Binder Variants Against a MarR Family Regulator

The target is a MarR family winged helix-turn-helix transcriptional regulator from Nisaea, a member of a family of DNA-binding proteins that control transcription. The binder is a minibinder, a small helical protein. The structures and outcomes below are all computed, not measured: they are plausible predictions from a structural model that no experiment has confirmed.

Target sequence: MADMDAKLAGYMSANCLVLKTRRAARSITRRYNRLDLPLDLSAPQILLLFSISGGGFESVSALAERTAIERSALTRNLKVLRKKGLISSEAEGRGRAQRVELTPEGAKCVADFIPIWFEAHDRIKEDLGEEKWNKVQEALQILSDLN

Starting binder sequence: GNDYLQALVEIALDNLYDWQGIGDGSPEEVADLLEIVVKNASDKDKKAAKDAKKTAKDVAKETPDDEDVENEAFLSAFNRLDSALDSLLAKLSQ

The two are predicted to dock like this:
Amino acid sequence: MADMDAKLAGYMSANCLVLKTRRAARSITRRYNRLDLPLDLSAPQILLLFSISGGGFESVSALAERTAIERSALTRNLKVLRKKGLISSEAEGRGRAQRVELTPEGAKCVADFIPIWFEAHDRIKEDLGEEKWNKVQEALQILSDLN
Amino acid sequence: GNDYLQALVEIALDNLYDWQGIGDGSPEEVADLLEIVVKNASDKDKKAAKDAKKTAKDVAKETPDDEDVENEAFLSAFNRLDSALDSLLAKLSQ
């Protein structure tokens, strides 16, 4: 008697890279969300602020292209960052766009995040051990290079 | 285990995390997925599924897209729904 459908479903579930990568990403994000991040920022918000620290932006569209974040999420999260004083305002009263950059408060927030980031990653490395840590880094790079 | 229902809860978790991270998905979509779970859950799991669905509906009401929700309130709502979905997934896996 063929139980091939059950065996096939089991194989697909155990080997689906989409399911596995989504599950892994969720697990790591959950660890970040448990961190005591500066100013009660979420993990996506602090990572967005970190991305801006590498260079400002002239438009939400340019930032969306650079970060692969939907415009609606960028608009919402940029509003939070602006309200907290972490990024500069757009040029006012003149209609000219200026490059949006971190404020001094934003730069401090990124600086405060750095030791938190190292501690979080040091704990993951300790939990895995060096051999598994290196295997994970290699596997993620291999998958990233597929395209 | 109920593999179909577990997959639906995992999709709901993905939807929730996309909502937080990139603005795709929504608590309303999570509630819609959980309605299917409630309708198909066994008697032993039906209460947990209903409780998770109620949590999703409450979060949707607390975090309307067109209102300026305080960041701490948003994170609290997100964390409650994440916990509810994770607990439901664990229960369905037994």
């Amino acid at each position: 008697m063929a139980d091939m459908d059950a065996k096939l479903a089991g194989y697909m579930s155990a080997n689906c890279l989409v399911l596995k990568t989504r599950r892994a990403a969720r697990s790591i994000t959950r660890r970040y969300n448990r961190l005591d991040l500066p100013l009660d920022l979420s993990a996506p918000q602090i990572l967005l602020l970190f991305s801006i620290s590498g260079g400002g932006f002239e438009s939400v569209s340019a930032l969306a292209e650079r970060t692969a974040i939907e415009r609606s999420a960028l608009t919402r999260n940029l509003k939070v960052l602006r309200k907290k004083g972490l990024i500069s305002s757009e040029a006012e009263g003149r209609g000219r766009a200026q490059r949006v950059e971190l404020t001094p408060e934003g730069a401090k927030c990124v600086a405060d995040f750095i030791p938190i980031w190292f501690e979080a990653h040091d704990r993951i490395k300790e939990d895995l051990g060096e051999e598994k840590w290196n295997k994970v880094q290699e596997a993620l790079q291999i998958l990233s290079d597929l395209n | 285990g109920n593999d179909y229902l577990q997959a639906l809860v995992e999709i709901a978790l993905d939807n929730l995390y996309d909502w937080q991270g990139i603005g795709d998905g929504s608590p309303e979509e999570v509630a819609d997925l959980l309605e299917i779970v409630v309708k198909n859950a066994s008697d032993k799991d039906k209460k947990a599924a209903k409780d998770a669905k109620k949590t999703a509906k409450d979060v949707a009401k607390e975090t309307p897209d067109d209102e300026d929700v305080e960041n701490e309130a948003f994170l609290s709502a997100f964390n409650r729904l994440d916990s509810a979905l994770d607990s439901l997934l664990a229960k369905l896996s037994q």

The site combines two kinds of surface on the target. Helices supply a basic stretch containing Arg22, Arg23, Arg26 and Arg30, with Thr29 and Asn33 nearby. Loops supply Asp40, Leu41 and Ser42, and also Ala68, Ile69 and Glu70. The starting binder has no confidently modelled placement here, so its contacts cannot be described. It serves as the first running best.

The first variant carries p.Tyr17Phe in the binder's helix 1 and p.Glu67Ala in a loop. Relative to the running best, the pair is predicted to strengthen the association with the target greatly. A confident placement now appears, in which Phe17 packs against the target's Arg26, Thr29 and Arg30, while Ala67 makes no lasting contact. An aromatic ring can lie well against arginine side chains, which may help, but the substitutions are not separated. Both are carried forward.

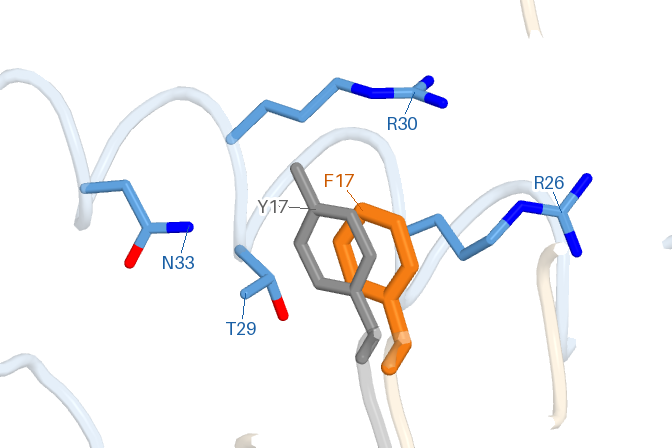
The binder substitution p.Tyr17Phe, old side chain gray and new one orange, beside the target's Arg26, Thr29, Arg30 and Asn33 in blue. These views use one predicted model apiece and draw its polar contacts as dashes; the text goes by what most predictions agree on, which may be fewer bonds.

The next variant combines p.Leu13Met and p.Gln20Arg in helix 1 with p.Asp68Ser in a loop. With these three substitutions, binding is predicted to weaken greatly. In the running best, Leu13 packs on the target's Arg26 and Gln20 hydrogen-bonds to its Asn33, whereas Asp68 has no stable partner. The variant loses its confident placement. Arg20 adds positive charge to an already basic neighborhood, a possible cause. The running best stands.

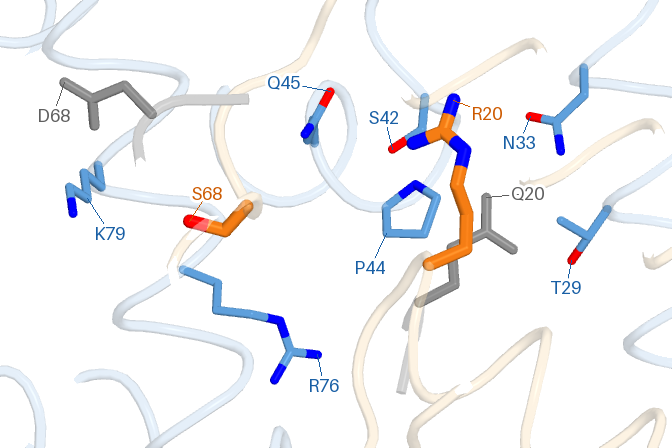
The binder substitutions p.Gln20Arg and p.Asp68Ser, with the target's Thr29, Asn33, Ser42, Pro44, Gln45, Arg76 and Lys79.

Now take p.Leu13Glu and p.Phe17Asn in helix 1 with p.Asp82Tyr in helix 4. Here is what the trio does to this binder: it is predicted to lower affinity greatly. Leu13 and Phe17 both pack on the target's Arg26, Phe17 also reaches Thr29 and Arg30, and Asp82 forms a salt bridge with Arg30. No reliable arrangement replaces these contacts. Asn17 lacks the aromatic surface and Tyr82 the negative charge, so either loss could contribute. Nothing is carried forward.

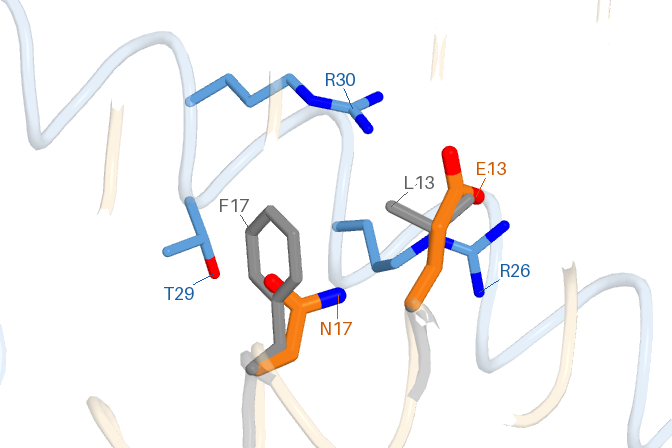
The binder substitutions p.Phe17Asn and p.Leu13Glu, laid onto the earlier design's pose, with the target's Arg26, Thr29 and Arg30.

Another variant has p.Ile22Thr near the end of helix 1, p.Asp24Asn in the following loop and p.Ser42Lys elsewhere in the binder. It is predicted to be a stronger binder than the running best, by a plain margin. Residue 22 keeps its packing on the target's Ile69 and its backbone-to-backbone hydrogen bond with Glu70. Residue 42 touches nothing steadily before or after. The visible change is at 24, where Asp24 sits near the like-charged Glu70 of the target and Asn24 packs against it. Relief of that repulsion may help, though the gain belongs to the set. All three substitutions join the running best.

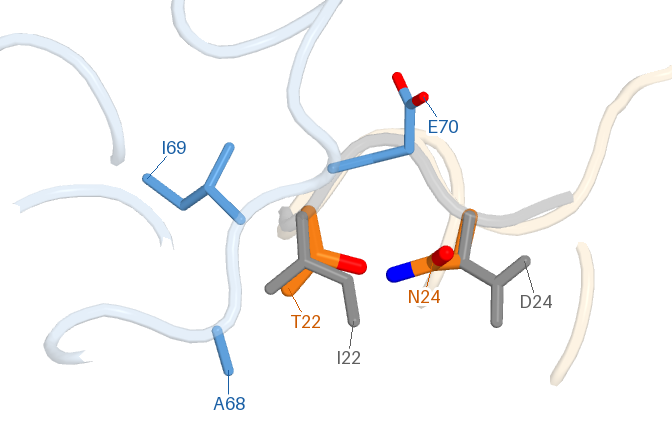
The binder substitutions p.Ile22Thr and p.Asp24Asn, with the target's Ala68, Ile69 and Glu70.

The following variant pairs p.Glu10Ala with p.Phe17Tyr, both in helix 1. For this variant, the strength of binding is predicted to shrink greatly. Tyr17 keeps the packing of Phe17 and adds a hydrogen bond to the target's Arg30. Glu10, however, packs on Leu19 and forms salt bridges with Arg23 and Arg26, while Ala10 has only a backbone hydrogen bond to Arg26. The binder also shifts, and Asp14 loses its contacts with Arg22. Removing the negative charge at 10 is a likely contributor, but the pair does not isolate it. The running best is unchanged.

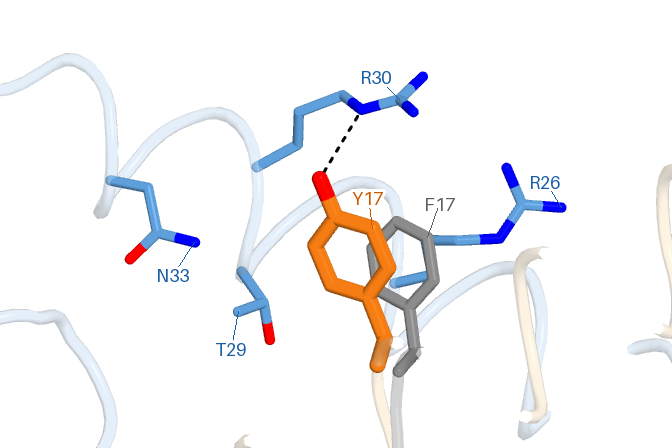
The binder substitution p.Phe17Tyr, with the target's Arg26, Thr29, Arg30 and Asn33.

Next come p.Asp14His and p.Gly21Asp in helix 1 and p.Asp68Lys in the loop. Relative to the running best, this combination is predicted to weaken the association with the target greatly. Asp14 packs on the target's Arg22, hydrogen-bonds to it through its backbone, and forms salt bridges with Arg22 and Arg26. Asp68 pairs with Lys83, and Gly21 lies only lightly against Pro44 and Ile69. The confident placement disappears. Lys68 would set positive charge against positive charge, one plausible problem among the three. The set is dropped.

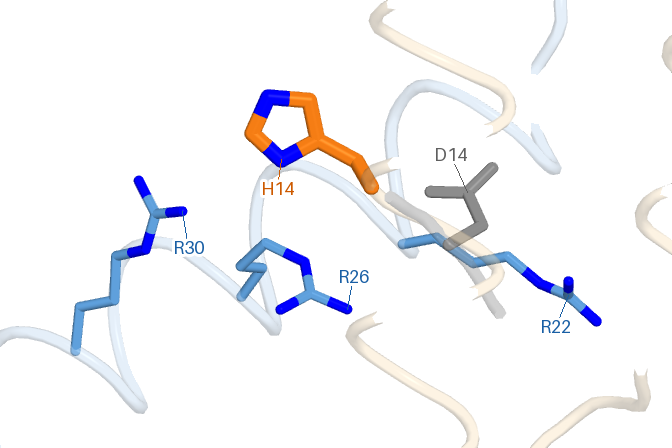
The binder substitution p.Asp14His, with the target's Arg22, Arg26 and Arg30.

A subtler-looking variant carries p.Asp14Glu and p.Thr22Ile in helix 1. With this pair, binding is predicted to weaken greatly. Before the change, Asp14 holds the target's Arg22 and Arg26, and Thr22 packs on Ile69 and shares a backbone hydrogen bond with Glu70. Afterward, neither residue can be placed reliably. Glu14 keeps the charge but is longer, so its size may suit the site less well. Thr22 and Asp14 both stay.

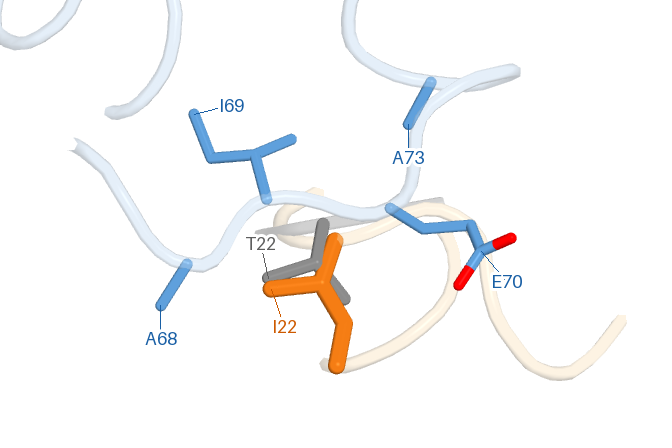
The binder substitution p.Thr22Ile, with the target's Ala68, Ile69, Glu70 and Ala73.

Consider p.Phe17Leu in helix 1 with p.Glu72Asp in helix 4. Here is what the two do to this binder: they are predicted to lower affinity greatly. Phe17 packs on the target's Arg26, Thr29 and Arg30. Glu72 hydrogen-bonds to Asp40 through its backbone, while its acidic side chain lies near that like-charged residue. The model finds no trustworthy placement for the variant. Leu17 is greasy but not aromatic, and Asp72 retains the unfavorable charge; the cause remains unresolved. The running best holds.

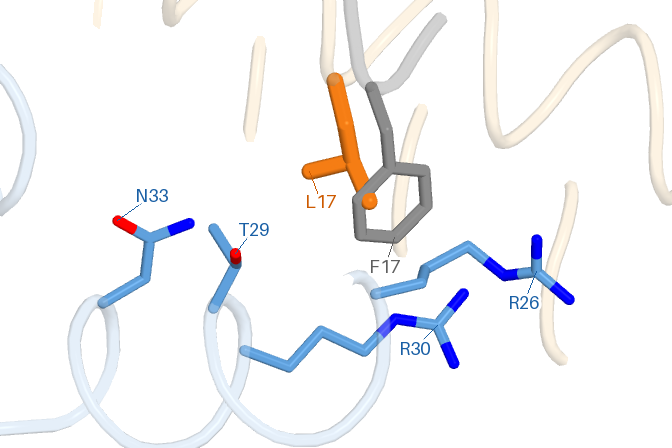
The binder substitution p.Phe17Leu, with the target's Arg26, Thr29, Arg30 and Asn33.

The next variant joins p.Asp14Glu in helix 1 to p.Asn71Tyr and p.Asp82Trp in helix 4. It is predicted to be a far weaker binder than the running best. Asn71 packs on the target's Asp40, Leu41 and Ser42, and its side chain hydrogen-bonds to the backbone of Leu41. Asp14 and Asp82 engage arginines. All these contacts lose their confident basis. Trp82 cannot supply the charge that pairs with Arg30, which may matter, as may the bulk of Tyr71. None of the three is kept.

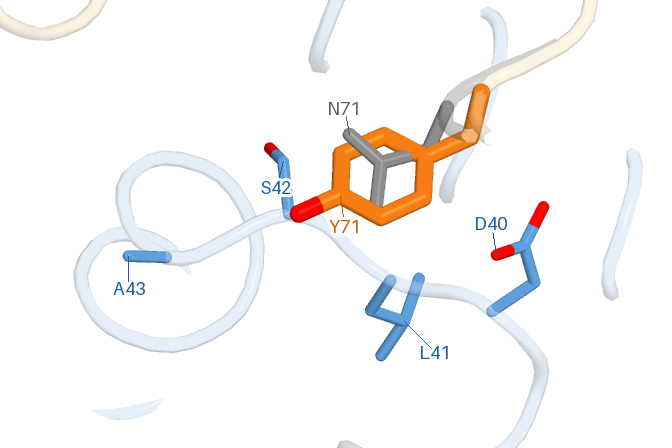
The binder substitution p.Asn71Tyr, laid onto the earlier design's pose, with the target's Asp40, Leu41, Ser42 and Ala43.

Two neighboring sites change in p.Glu70Ala, in a binder loop, and p.Glu72Lys, in helix 4. For this variant, the strength of binding is predicted to grow, by a plain margin. Both glutamates lie near the target's like-charged Asp40. Ala70 only grazes Asp40, while Lys72 packs on it and keeps the backbone hydrogen bond. Ala67 also gains packing on Arg76. Removing negative charge beside Asp40 is a reasonable explanation, shared between the two substitutions. Both enter the running best.

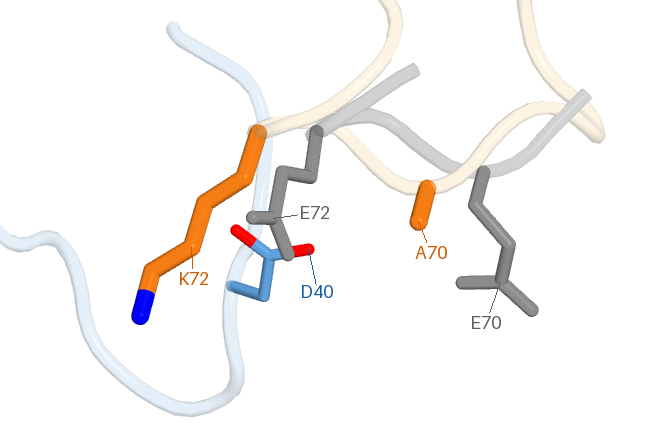
The binder substitutions p.Glu72Lys and p.Glu70Ala, with the target's Asp40.

The following variant contains p.Leu13Ile in helix 1 and p.Asn71Asp in helix 4. Relative to the running best, the pair is predicted to weaken the association with the target greatly. Leu13 packs on the target's Arg26. Asn71 packs across Asp40, Leu41 and Ser42, with hydrogen bonds to Asp40 and Leu41. These contacts vanish along with the confident placement. Asp71 brings negative charge back toward Asp40, a likely handicap, although Ile13 may contribute. The earlier residues remain.

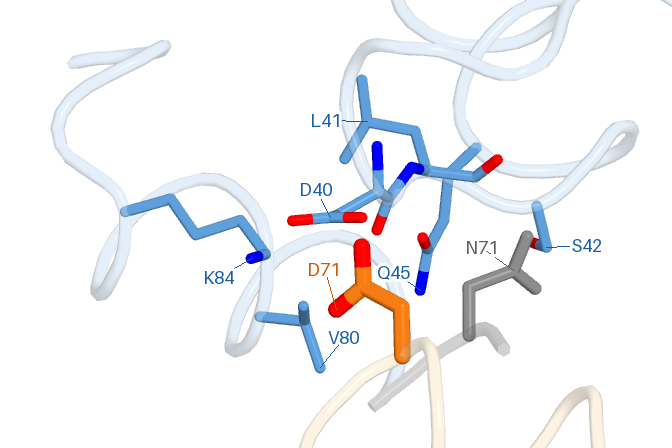
The binder substitution p.Asn71Asp, with the target's Asp40, Leu41, Ser42, Gln45, Val80 and Lys84.

In helix 4, p.Phe74Arg is tried with p.Leu75Met. With these substitutions, binding is predicted to weaken, plainly but not drastically. Phe74 has no steady partner, whereas Arg74 lies near the target's like-charged Arg76. Met75 retains the packing of Leu75 on Asn33. Nearby, Asn71 exchanges its bond to the backbone of Leu41 for bonds to Asp40 and Gln45. Repulsion at Arg74 is the clearest candidate cause. Neither substitution is carried forward.

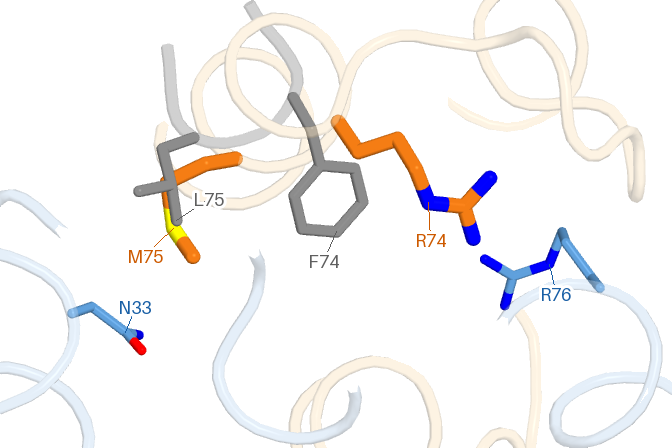
The binder substitutions p.Leu75Met and p.Phe74Arg, with the target's Asn33 and Arg76.

Another variant places p.Gln20Tyr in helix 1 and p.Asp86Ser in helix 4. Here is what they do to this binder: they are predicted to lower affinity, by a plain margin. Tyr20 keeps the hydrogen bond to the target's Asn33 and adds packing on Thr29, Asn33 and Pro44. Ser86 gains a hydrogen bond to Arg30. Yet Asn24 loses its packing on Glu70, and Asn71 its packing on Asp40. Local gains may therefore be offset elsewhere, but the contacts do not settle the matter. The running best stays.

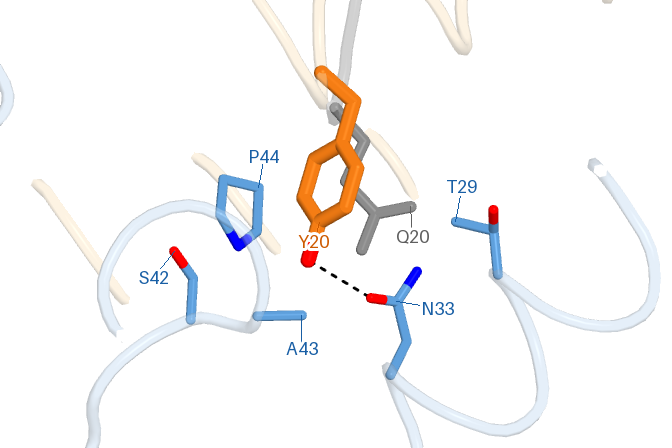
The binder substitution p.Gln20Tyr, with the target's Thr29, Asn33, Ser42, Ala43 and Pro44.

Now p.Leu13Met in helix 1 accompanies p.Ala67Leu in the loop. This variant is predicted to be a weaker binder than the running best, again by a plain margin. Met13 packs on the target's Arg26 just as Leu13 does. Ala67 packs on Arg76 and Asn77, but Leu67 only brushes Arg76. The larger side chain may fit this spot poorly, though Met13 is not cleared of blame. Leu13 and Ala67 are retained.

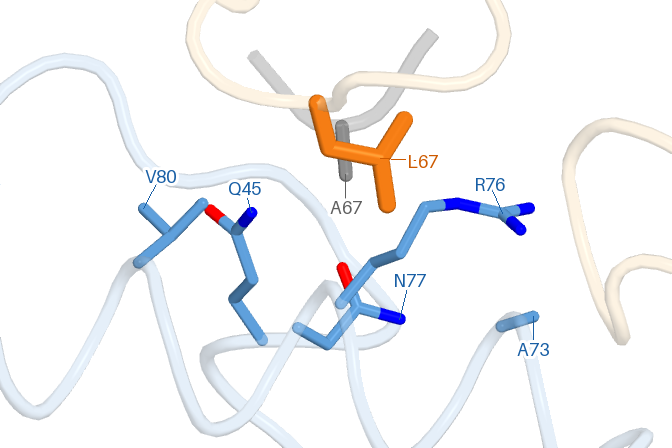
The binder substitution p.Ala67Leu, with the target's Gln45, Ala73, Arg76, Asn77 and Val80.

The next variant combines p.Gln20Tyr in helix 1, p.Lys57Glu in helix 3 and p.Asp68Glu in the loop. For this variant, the strength of binding is predicted to shrink greatly. Tyr20 again bonds to the target's Asn33 and packs on it and Pro44. Residue 57 has no steady contact in either form, and Glu68 loses the slight contact of Asp68 with Val80 and Lys83. Asn71 gives up its packing on Asp40 and its bond to the backbone of Leu41. That disruption may outweigh the gains at Tyr20, but no single substitution can be blamed. The set is discarded.

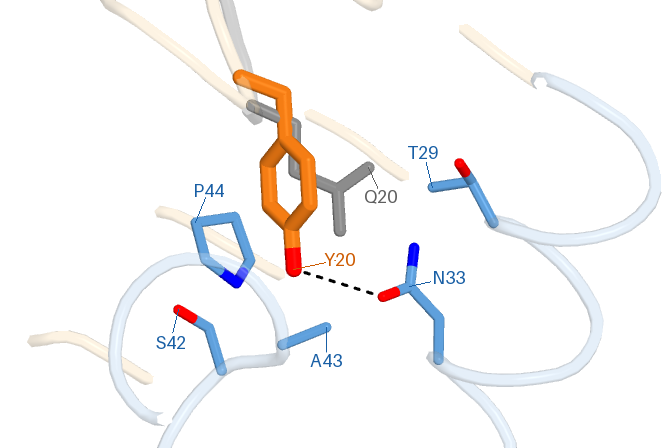
The binder substitution p.Gln20Tyr, in the variant that also changes residues 57 and 68, with the target's Thr29, Asn33, Ser42, Ala43 and Pro44.

Consider p.Thr22Tyr in helix 1 alongside p.Ala70Asp in the loop. Relative to the running best, they are predicted to weaken the association with the target greatly. Tyr22 keeps the backbone bond to the target's Glu70, packs on Pro44 and hydrogen-bonds to Thr29. Asp70 finds no steady partner. Meanwhile Glu10 loses its packing on Leu19, and Asp14 loses its backbone bond to Arg22 and its salt bridge with Arg26. The bulk of Tyr22 may disturb these contacts, though Asp70 is not excluded. Thr22 and Ala70 remain.

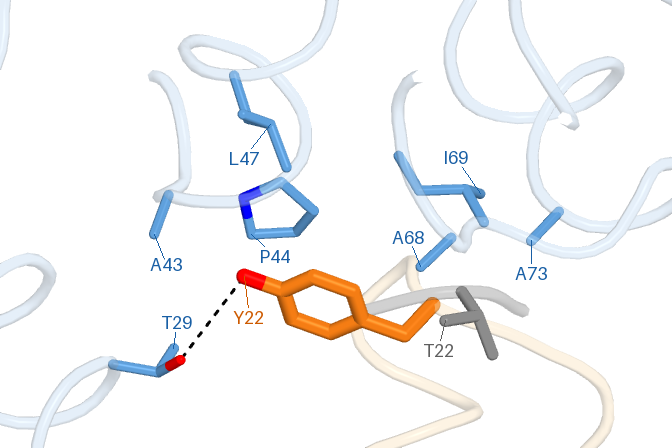
The binder substitution p.Thr22Tyr, with the target's Thr29, Ala43, Pro44, Leu47, Ala68, Ile69 and Ala73.

The following variant has p.Pro64Glu in a loop and p.Leu75Met in helix 4. With this pair, binding is predicted to weaken plainly. Residue 64 touches nothing steadily in either form, and residue 75 packs on the target's Asn33 before and after. The contacts offer no explanation for the loss. Pro64 and Leu75 are kept.

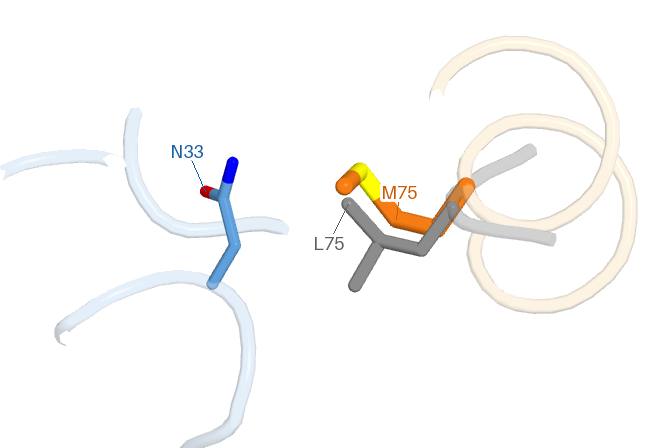
The binder substitution p.Leu75Met, in the variant that also changes residue 64, with the target's Asn33.

In this variant, p.Glu10Tyr in helix 1 meets p.Ala70Arg in the loop. Here is what the two do to this binder: they are predicted to lower affinity greatly. Glu10 packs on the target's Leu19 and forms salt bridges with Arg23 and Arg26, while Ala70 barely meets Asp40. The confident placement is lost. Tyr10 cannot supply the negative charge that those arginines pair with, a probable weakness, though Arg70 may share responsibility. The running best is not replaced.

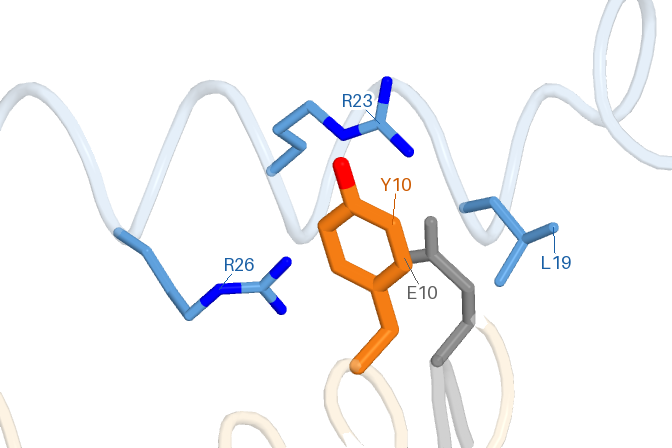
The binder substitution p.Glu10Tyr, with the target's Leu19, Arg23 and Arg26.

The overall best is therefore the starting binder with p.Tyr17Phe, p.Glu67Ala, p.Ile22Thr, p.Asp24Asn, p.Ser42Lys, p.Glu70Ala and p.Glu72Lys. It is predicted to bind far better than the start.

Best binder sequence: GNDYLQALVEIALDNLFDWQGTGNGSPEEVADLLEIVVKNAKDKDKKAAKDAKKTAKDVAKETPDDADVANKAFLSAFNRLDSALDSLLAKLSQ

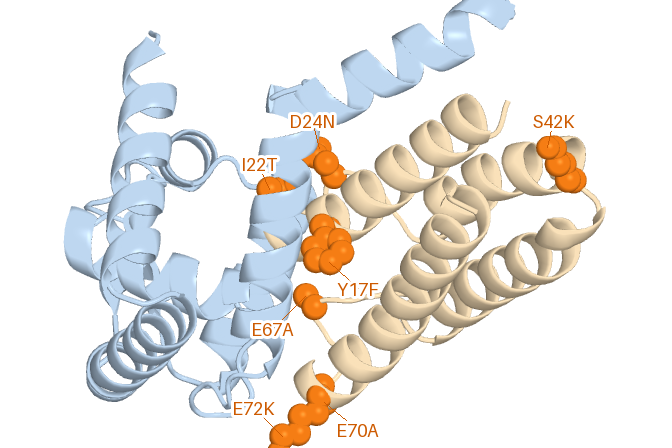
The whole complex, target pale blue and binder pale orange, with the side chains that differ from the starting binder shown as orange spheres.

What does this target want from a binder? Against its basic helix, the predictions favor acidic side chains: Glu10 for Arg23 and Arg26, Asp14 for Arg22 and Arg26, and Asp82 for Arg30. Asp18, Asp65 and Asp66 also form modelled salt bridges with target arginines, but they are never varied. Between the charges, Leu13 and the aromatic Phe17 pack on the arginine side chains. Tyr17 can make similar contacts, so its hydroxyl is not shown to be harmful by itself.

Near the target's Asp40 and Glu70 the preference reverses. Neutral Asn24 and Ala70, positively charged Lys72 and polar Asn71 suit this acidic edge, and added negative charge is best avoided. Positive charge is no universal remedy, since the variant with Arg70 fares far worse. Gln20 and Leu75 serve the region around Asn33, Thr22 meets the loop at Glu70, and small Ala67 suits the surface at Arg76 and Asn77. Larger side chains at 20, 22 and 67 appear only in weaker variants, even where they add contacts.

These lessons keep their doubt, because every variant changes more than one residue. The predictions favor matching charge to each part of the site and preserving the contacts already in place, rather than adding bulk for its own sake.